Designing a nanobody against a Streptomyces carrier domain-containing protein

A glycine just past the end of a helix is the most distinctive residue of this site, leaving bare backbone amid helices and loops. The target is a carrier domain-containing protein from Streptomyces, and the binder is a nanobody. Nothing here has been tested at the bench; all structures and effects on binding are computed predictions.

Target sequence: MTSSTTTSTQTIEAEIRSCLTERFGVDSSSLESGVTFEGLELDSLALVELSDVLQESIGVTIADDDLNAEQTIGEAAALLLAKVHETEPTEQRS

Starting nanobody: QVQLVESGGGLVQAGGSLRLSCAASGSISDFNITGWYRQAPGKQRELVAAILSSGALVYADSVKGRFTISRDNAKNTVYLQMNSLKPGDTAVYYCNLRRLVRYGAENYWGQGTQVTVSS

Predicted starting complex, target first:
């Protein structure tokens, strides 16, 4: 890792970690990219709540099944980053 | 019904700088994501930089450290400062504003501004 740059995925990972520590009370020392939500013992209600918070903080649409207990924080960040990259919007209000 | 007009593109020598502007016809403060994308000939459009709802900044790895995104809500304008330009930065640059709605998101795009970096 260069000292002057952070990858786009790492930026999204930081958003997820901030949410988990500030809103869900998860100890920051247990939040590595390789940890799964199941490994953090988040239940299905917590995952729904996490999805809602991240949708607002990032600004992308997150469906109920986008986040799963089996995902790592890194995998979730990659999924959310892909939603930021989306180049062909599916809905537009006129 | 927001219209976006990009400006500031042009021809520049490698190592040079350009500042792109995206003027919106209405308030941009309601938008969740504010971003710049680019498309080079024969390639898919790619994210260059975005400001997330939280204020966090996302940059493509290829531009990190050289480009800076910002916005001025009072002027309804989004900027992309592009320094240390390389021939590989040659593309049409598009401004994007994205707003969450009940069943998805609204996306607004400008018509694009050409940036050409000569070696």
């Amino acid at each position: 890792m260069t000292s002057s740059t952070t990858t786009s995925t790492q930026t999204i990972e930081a958003e997820i970690r901030s949410c988990l520590t500030e809103r869900f009370g998860v100890d920051s020392s247990s939040l590595e990219s390789g940890v799964t939500f199941e490994g953090l013992e988040l239940d299905s209600l917590a995952l729904v709540e996490l999805s809602d918070v991240l949708q607002e903080s990032i600004g992308v649409t997150i469906a109920d099944d986008d986040l799963n207990a089996e995902q790592t924080i890194g995998e979730a960040a990659a999924l959310l980053l892909a939603k930021v990259h989306e180049t062909e919007p599916t809905e537009q209000r006129s | 019904q927001v219209q976006l007009v990009e400006s500031g593109g042009g021809l520049v020598q490698a190592g040079g700088s350009l500042r792109l502007s995206c003027a919106a016809s209405g308030s941009i403060s309601d938008f969740n994501i504010t971003g710049w994308y680019r498309q080079a000939p024969g390639k898919q459009r790619e994210l260059v930089a975005a400001i997330l709802s939280s204020g966090a900044l996302v940059y493509a790895d290829s531009v990190k450290g050289r480009f800076t995104i910002s916005r001025d809500n009072a002027k309804n304008t989004v900027y992309l400062q592009m320094n240390s330009l390389k021939p590989g930065d040659t593309a049409v640059y598009y401004c994007n504003l994205r707003r969450l709605v009940r069943y998805g998101a609204e996306n607004y795009w400008g018509q694009g501004t050409q940036v050409t970096v000569s070696s």

Numbering runs sequentially along each chain, without an antibody scheme. Each variant is built on, and compared with, the best design so far, called the template.

1. Is R98L + L100Q an upgrade? No, it is predicted to be a large downgrade. In the template's CDR3, R98 hydrogen-bonds to the backbone of target K83 and V84, while L100 rests against target Q55, G59 and V60. The variant has no reliable pose. Losing a hydrogen-bond donor or a nonpolar contact could each be responsible.

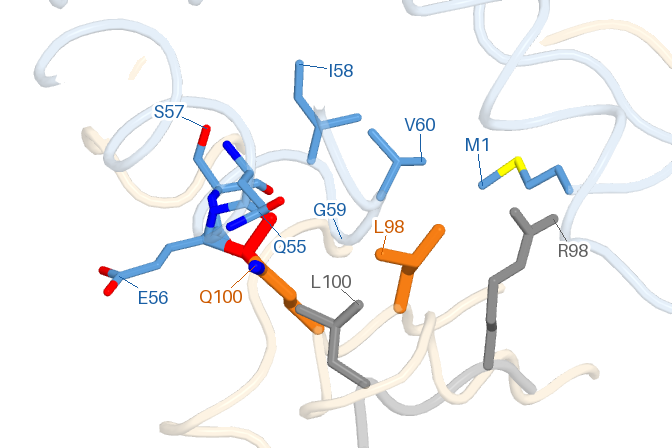
R98L + L100Q near target Q55, G59 and V60, with old side chains gray, new ones orange and target residues blue. Only one of the repeated predictions is pictured each time, with dashes for its possible hydrogen bonds; some don't hold up in repeat predictions, and the text doesn't count them.

2. Does S53A strengthen or weaken the complex? It strengthens it in the model. In CDR2, serine hydrogen-bonds to the backbone of target E56, touches S57 and pairs backbone to backbone with I58. Alanine gives up the E56 bond, keeps the rest and adds a backbone bond with target S57, while binder K64 loses contact with target T5. A small side chain probably lets the backbones settle together. S53A joins the template.

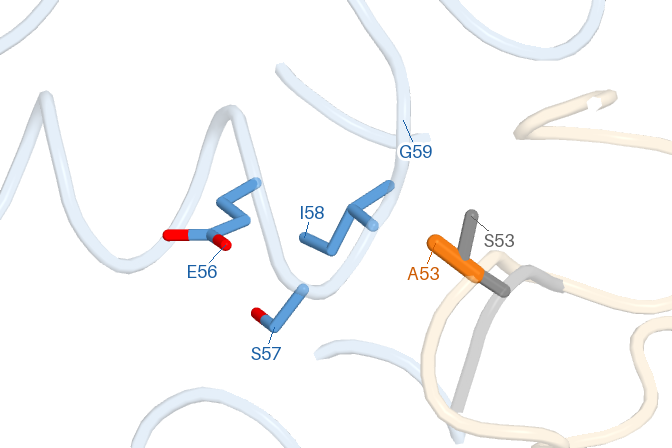
S53A beside target E56, S57 and I58.

3. Is L52I + R98Y better, worse or a tie? Far worse, by prediction. Binder L52, in CDR2, lies against target I58 and V84, and binder R98 now bonds to the backbone of target K83, V84 and E86. No dependable pose emerges. Tyrosine cannot reproduce arginine's spread of donors, a plausible cause, though the substitutions are not separated here.

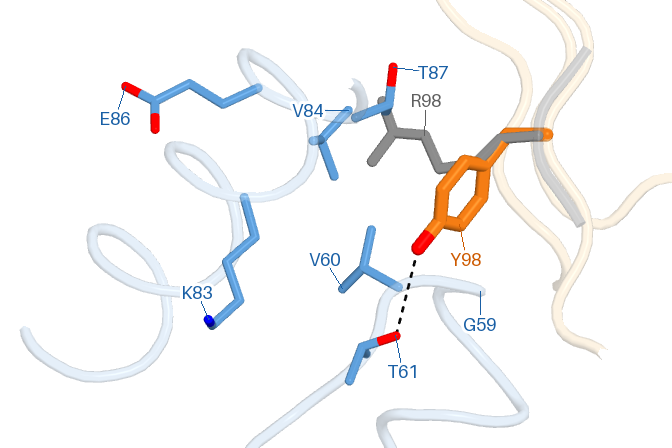
R98Y near target K83, V84 and E86.

4. If built, would I33M + L52Q beat the template? Probably not; it is expected to fall far short. Binder I33, in CDR1, covers target I58 and G59, next to L52 on target I58 and V84. The variant cannot be placed with confidence. A polar amide may suit this greasy patch poorly, but the flexible methionine could also contribute.

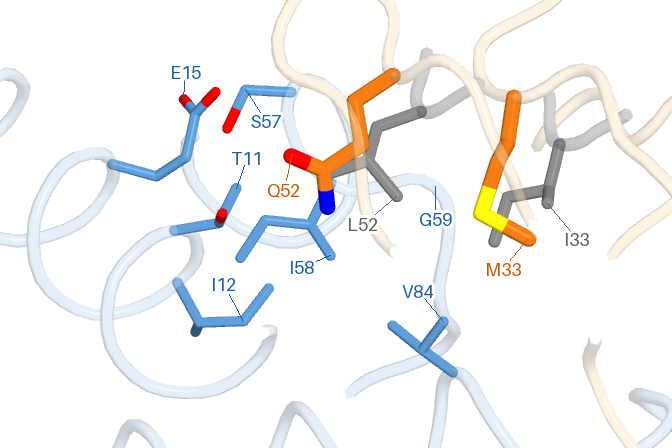
I33M + L52Q around target I58, G59 and V84.

5. Is it true that L100K leaves binding unaffected? No, predicted binding drops sharply. Leucine's contacts with target Q55, G59 and V60 give way to an uncertain pose. This largely uncharged surface probably offers a lysine little compensation for shedding its water.

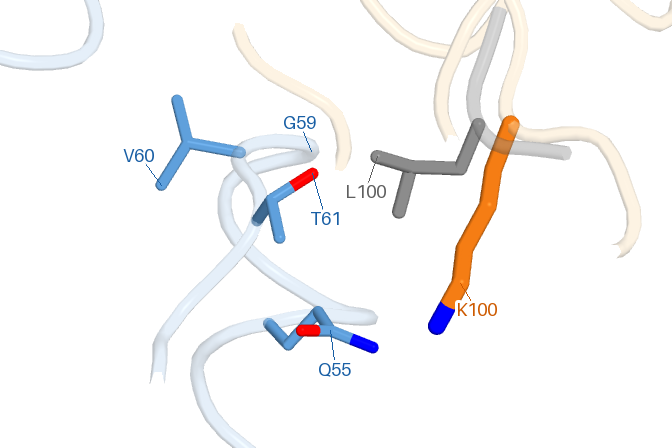
L100K laid onto the template's pose, near target Q55, G59 and V60.

6. How would N107T change the interaction? It likely would not, as the two are predicted to be about even. In CDR3, asparagine leans on target T87, whereas threonine only grazes target P89. Neither small polar residue seems to gain much from this loop, and the template keeps N107.

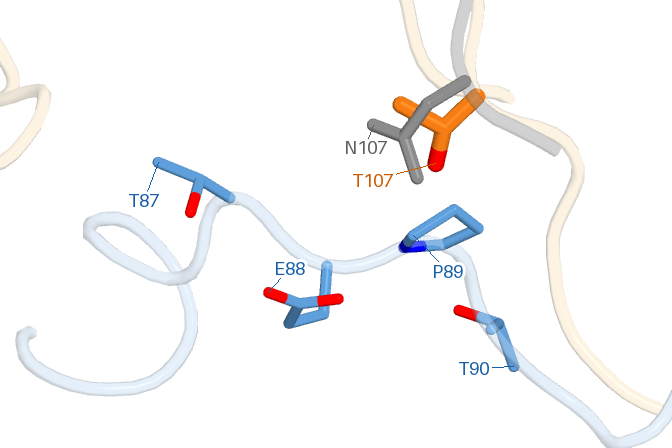
N107T beside target T87 and P89.

7. Is A53V an upgrade? No, the model makes it a steep downgrade. Valine touches target S57 and I58 but loses alanine's backbone hydrogen bonds to them, and binder S54 loses its packing against S57. The branched side chain probably holds the backbones apart.

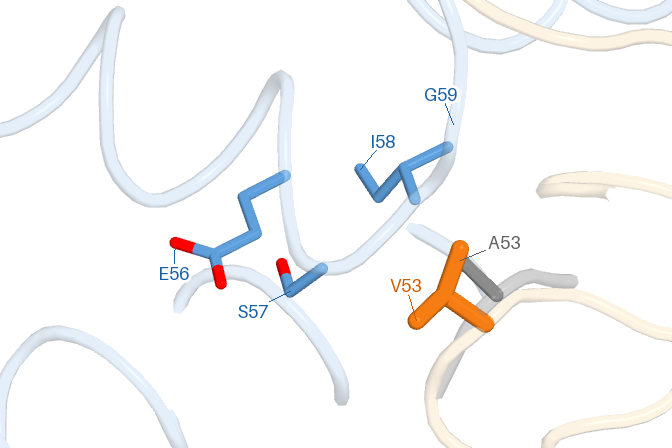
A53V beside target S57 and I58.

8. Does G104A strengthen or weaken the complex? It is predicted to weaken it greatly. This CDR3 glycine only brushes target T61 and E88, and alanine makes no lasting contact. Such faint contacts do not explain the loss; the loop may need a backbone shape that glycine adopts more easily.

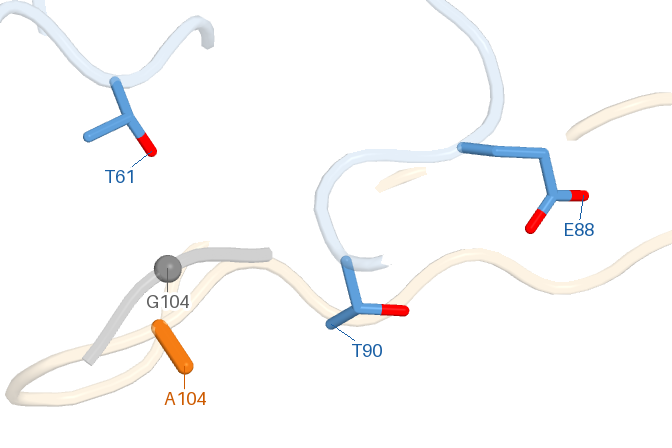
G104A near target T61 and E88.

9. Does R98W come out better, worse or tied? Much worse, as computed. Arginine's bonds to the backbone of target K83, V84 and E86 give way to no trustworthy pose. Backbone carbonyls accept hydrogen bonds, and a rigid indole presumably cannot serve them as a long, flexible arginine does.

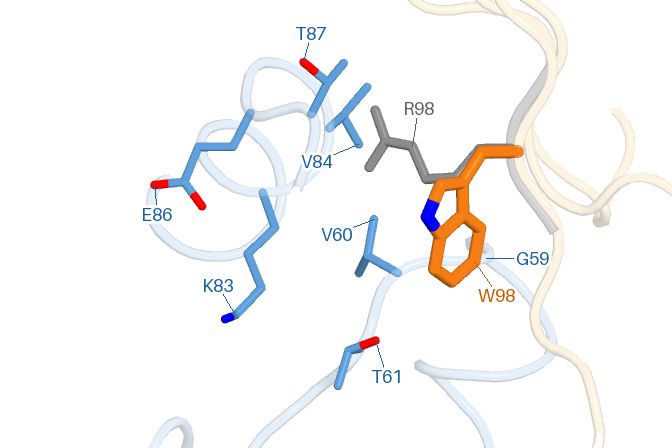
R98W laid onto the template's pose, near target K83, V84 and E86.

10. Would an A105I variant outdo the template? Probably not; it trails far behind in the prediction. In CDR3, alanine just skims target E88, while isoleucine packs against target P89. The added contact does not account for the result, and the bulk may disturb the loop.

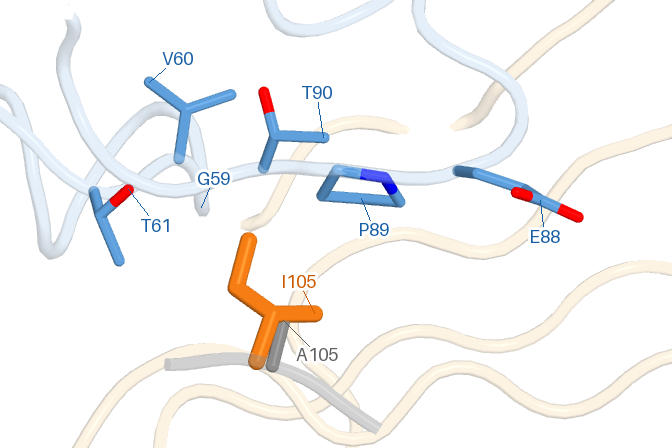
A105I near target E88 and P89.

11. Is binding indifferent to A56H? No, it is expected to fall steeply. In CDR2, alanine sits against target E15, which also accepts a hydrogen bond from binder S54. With histidine, the pose becomes uncertain, perhaps because the ring crowds that arrangement.

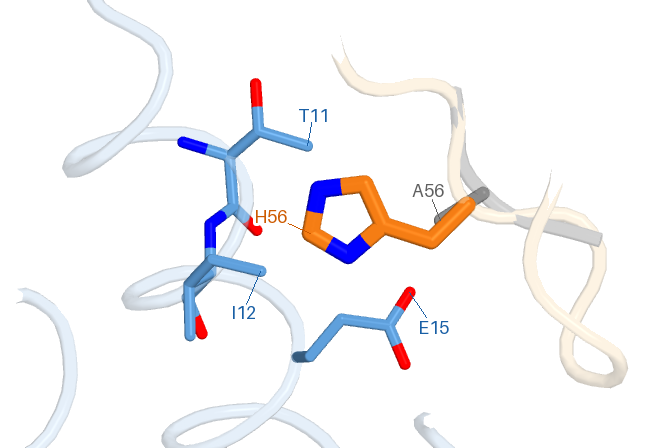
A56H laid onto the template's pose, beside target E15.

12. What would V58W + A105M do to the interaction? It would weaken it, the model says. In CDR2, V58 touches target T11; tryptophan reaches target S8, T11, L81 and H85 and bonds to the S8 backbone. Methionine trades alanine's faint contact with target E88 for packing on V60. Binder Y37 and L57 also gain hydrogen bonds, to target H85 and T11. These richer contacts do not explain the decline, and either substitution could be responsible.

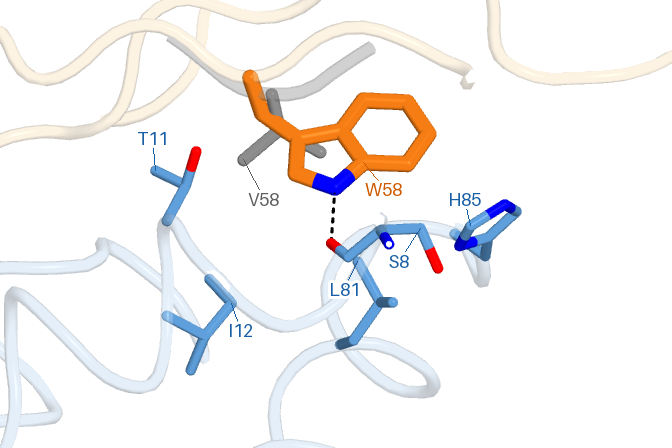
V58W among target S8, T11, L81 and H85.

13. Is I33V an upgrade? No, a predicted downgrade. Isoleucine spans target I58 and G59, but valine reaches only G59, and binder S54 loses its packing on target S57. The extra carbon probably helps fill this hydrophobic patch.

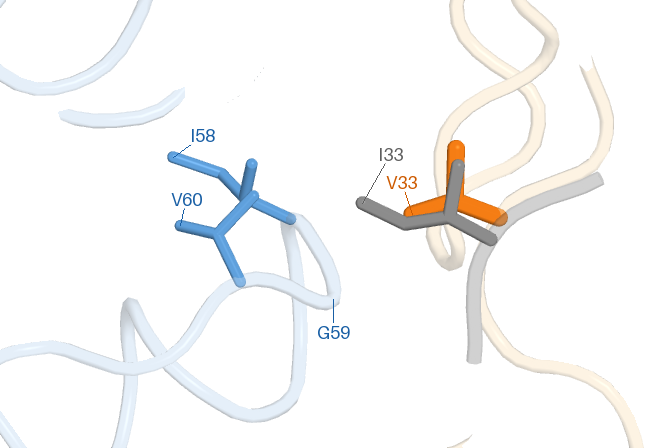
I33V beside target I58 and G59.

14. Does L52I + V58I strengthen or weaken the complex? It strengthens the modelled complex. Binder I52 keeps leucine's contacts with target I58 and V84 and adds E15. Binder I58 extends valine's contact with target T11 to S8 and I12, although binder A53 loses its backbone bond with target S57. Modest aliphatic changes seem to fit the helix face better, but neither can be credited alone. Both enter the template, and this tolerance of L52I points to R98Y as the likelier problem in variant 3.

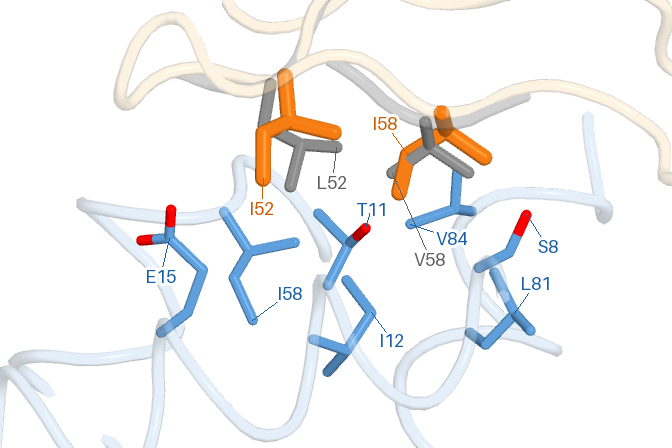
L52I + V58I against target S8, T11, I12, E15, I58 and V84.

15. Is R98S better, worse or a tie? It is predicted to be far worse. Arginine bonds to the backbone of target K83, V84 and E86, whereas serine holds no stable contact. It can donate a hydrogen bond but is apparently too short to reach.

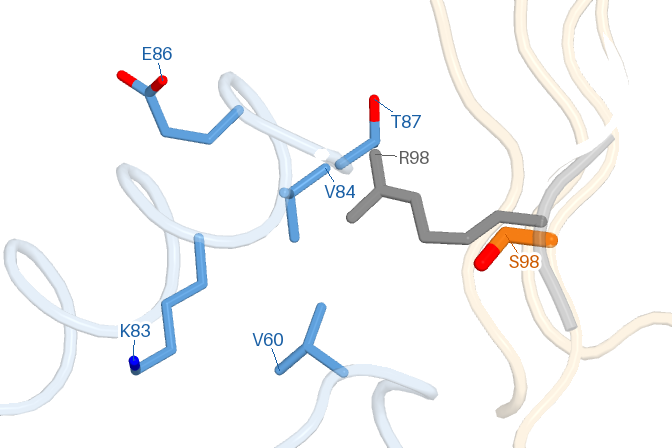
R98S near target K83, V84 and E86.

16. Assuming S54P were built, would it beat the template? Probably not; it should fall well short, going by the model. In CDR2, serine hydrogen-bonds to target E15 and pairs with the backbone of target S57. Proline has neither a hydroxyl nor a backbone NH, which may be why no convincing pose is found.

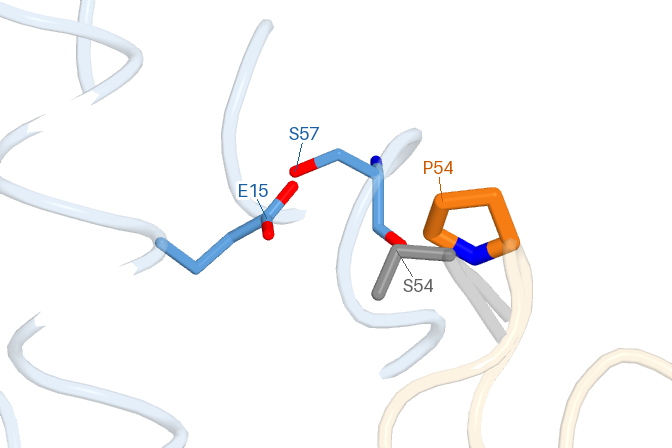
S54P beside target E15 and S57.

17. Is it true that N107Y makes no difference to binding? No, predicted binding rises. In the current template, asparagine bonds to the backbone of target T87; tyrosine instead lies along target T87, E88 and P89. Binder Y37 gains a bond to the target E86 backbone, while binder I52 loses contact with target V84. A broad ring probably covers this loop better than asparagine or threonine can. N107Y is carried forward.

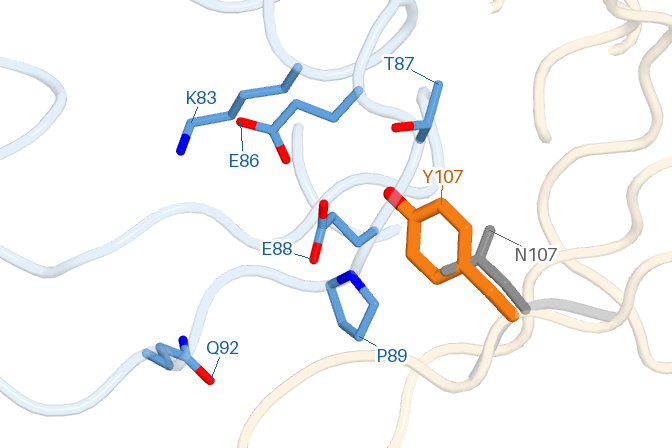
N107Y along target T87, E88 and P89.

18. How would R98Q change the interaction? It is expected to weaken it severely. Arginine bonds to the backbone of target K83, V84 and E86 and packs against V84. Glutamine merely grazes V84 and E86, and binder Y37 loses its bond to E86. A shorter, neutral donor seems unable to stand in for arginine.

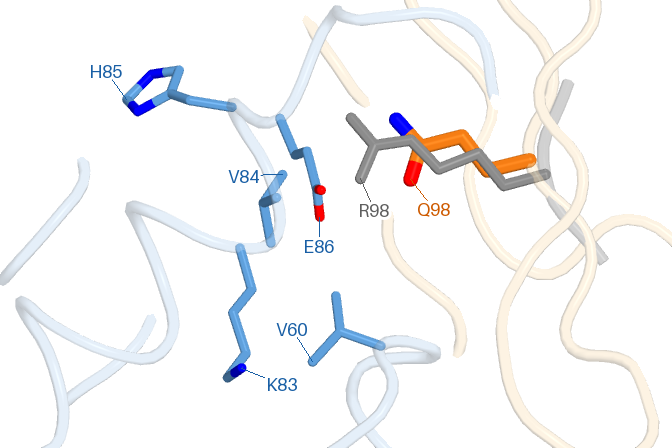
R98Q near target K83, V84 and E86.

The best design carries L52I + S53A + V58I + N107Y. It is predicted to bind far better than the starting nanobody, with a confidently modelled interface.

Final nanobody: QVQLVESGGGLVQAGGSLRLSCAASGSISDFNITGWYRQAPGKQRELVAAIIASGALIYADSVKGRFTISRDNAKNTVYLQMNSLKPGDTAVYYCNLRRLVRYGAEYYWGQGTQVTVSS

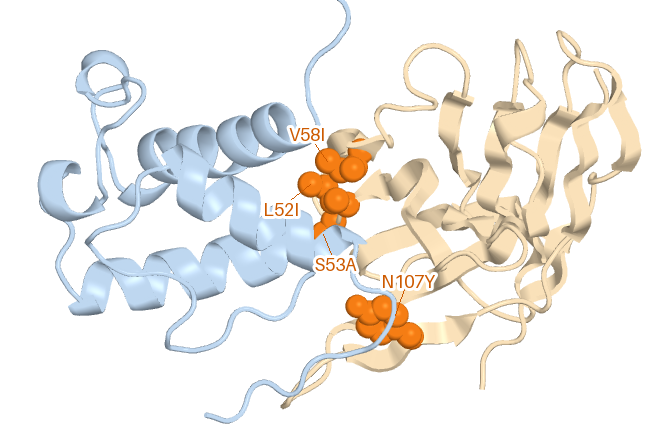
The final complex, with the target pale blue, the binder pale orange and side chains that differ from the start as orange spheres.

The predictions favor a binder that satisfies the target's exposed backbone and covers the nonpolar surface beside it. Binder R98 supplies long, charged donors to target K83, V84 and E86, and every variant replacing it fares far worse. In CDR2, a small A53 and a hydroxyl-bearing S54 pair with the backbone of target S57 and I58, with S54 also bonding to target E15. Binder I33 and L100 provide aliphatic cover around target G59, and isoleucines at binder 52 and 58, favored as a pair, meet target I58 and the helix from S8 to E15. An aromatic ring at binder 107 suits target T87 to P89.

The predictions argue against branching at binder position 53, proline at 54, shortening at 33, positive charge at 100 and added bulk at 56, 104 or 105. Extra contacts alone are not enough to favor a design.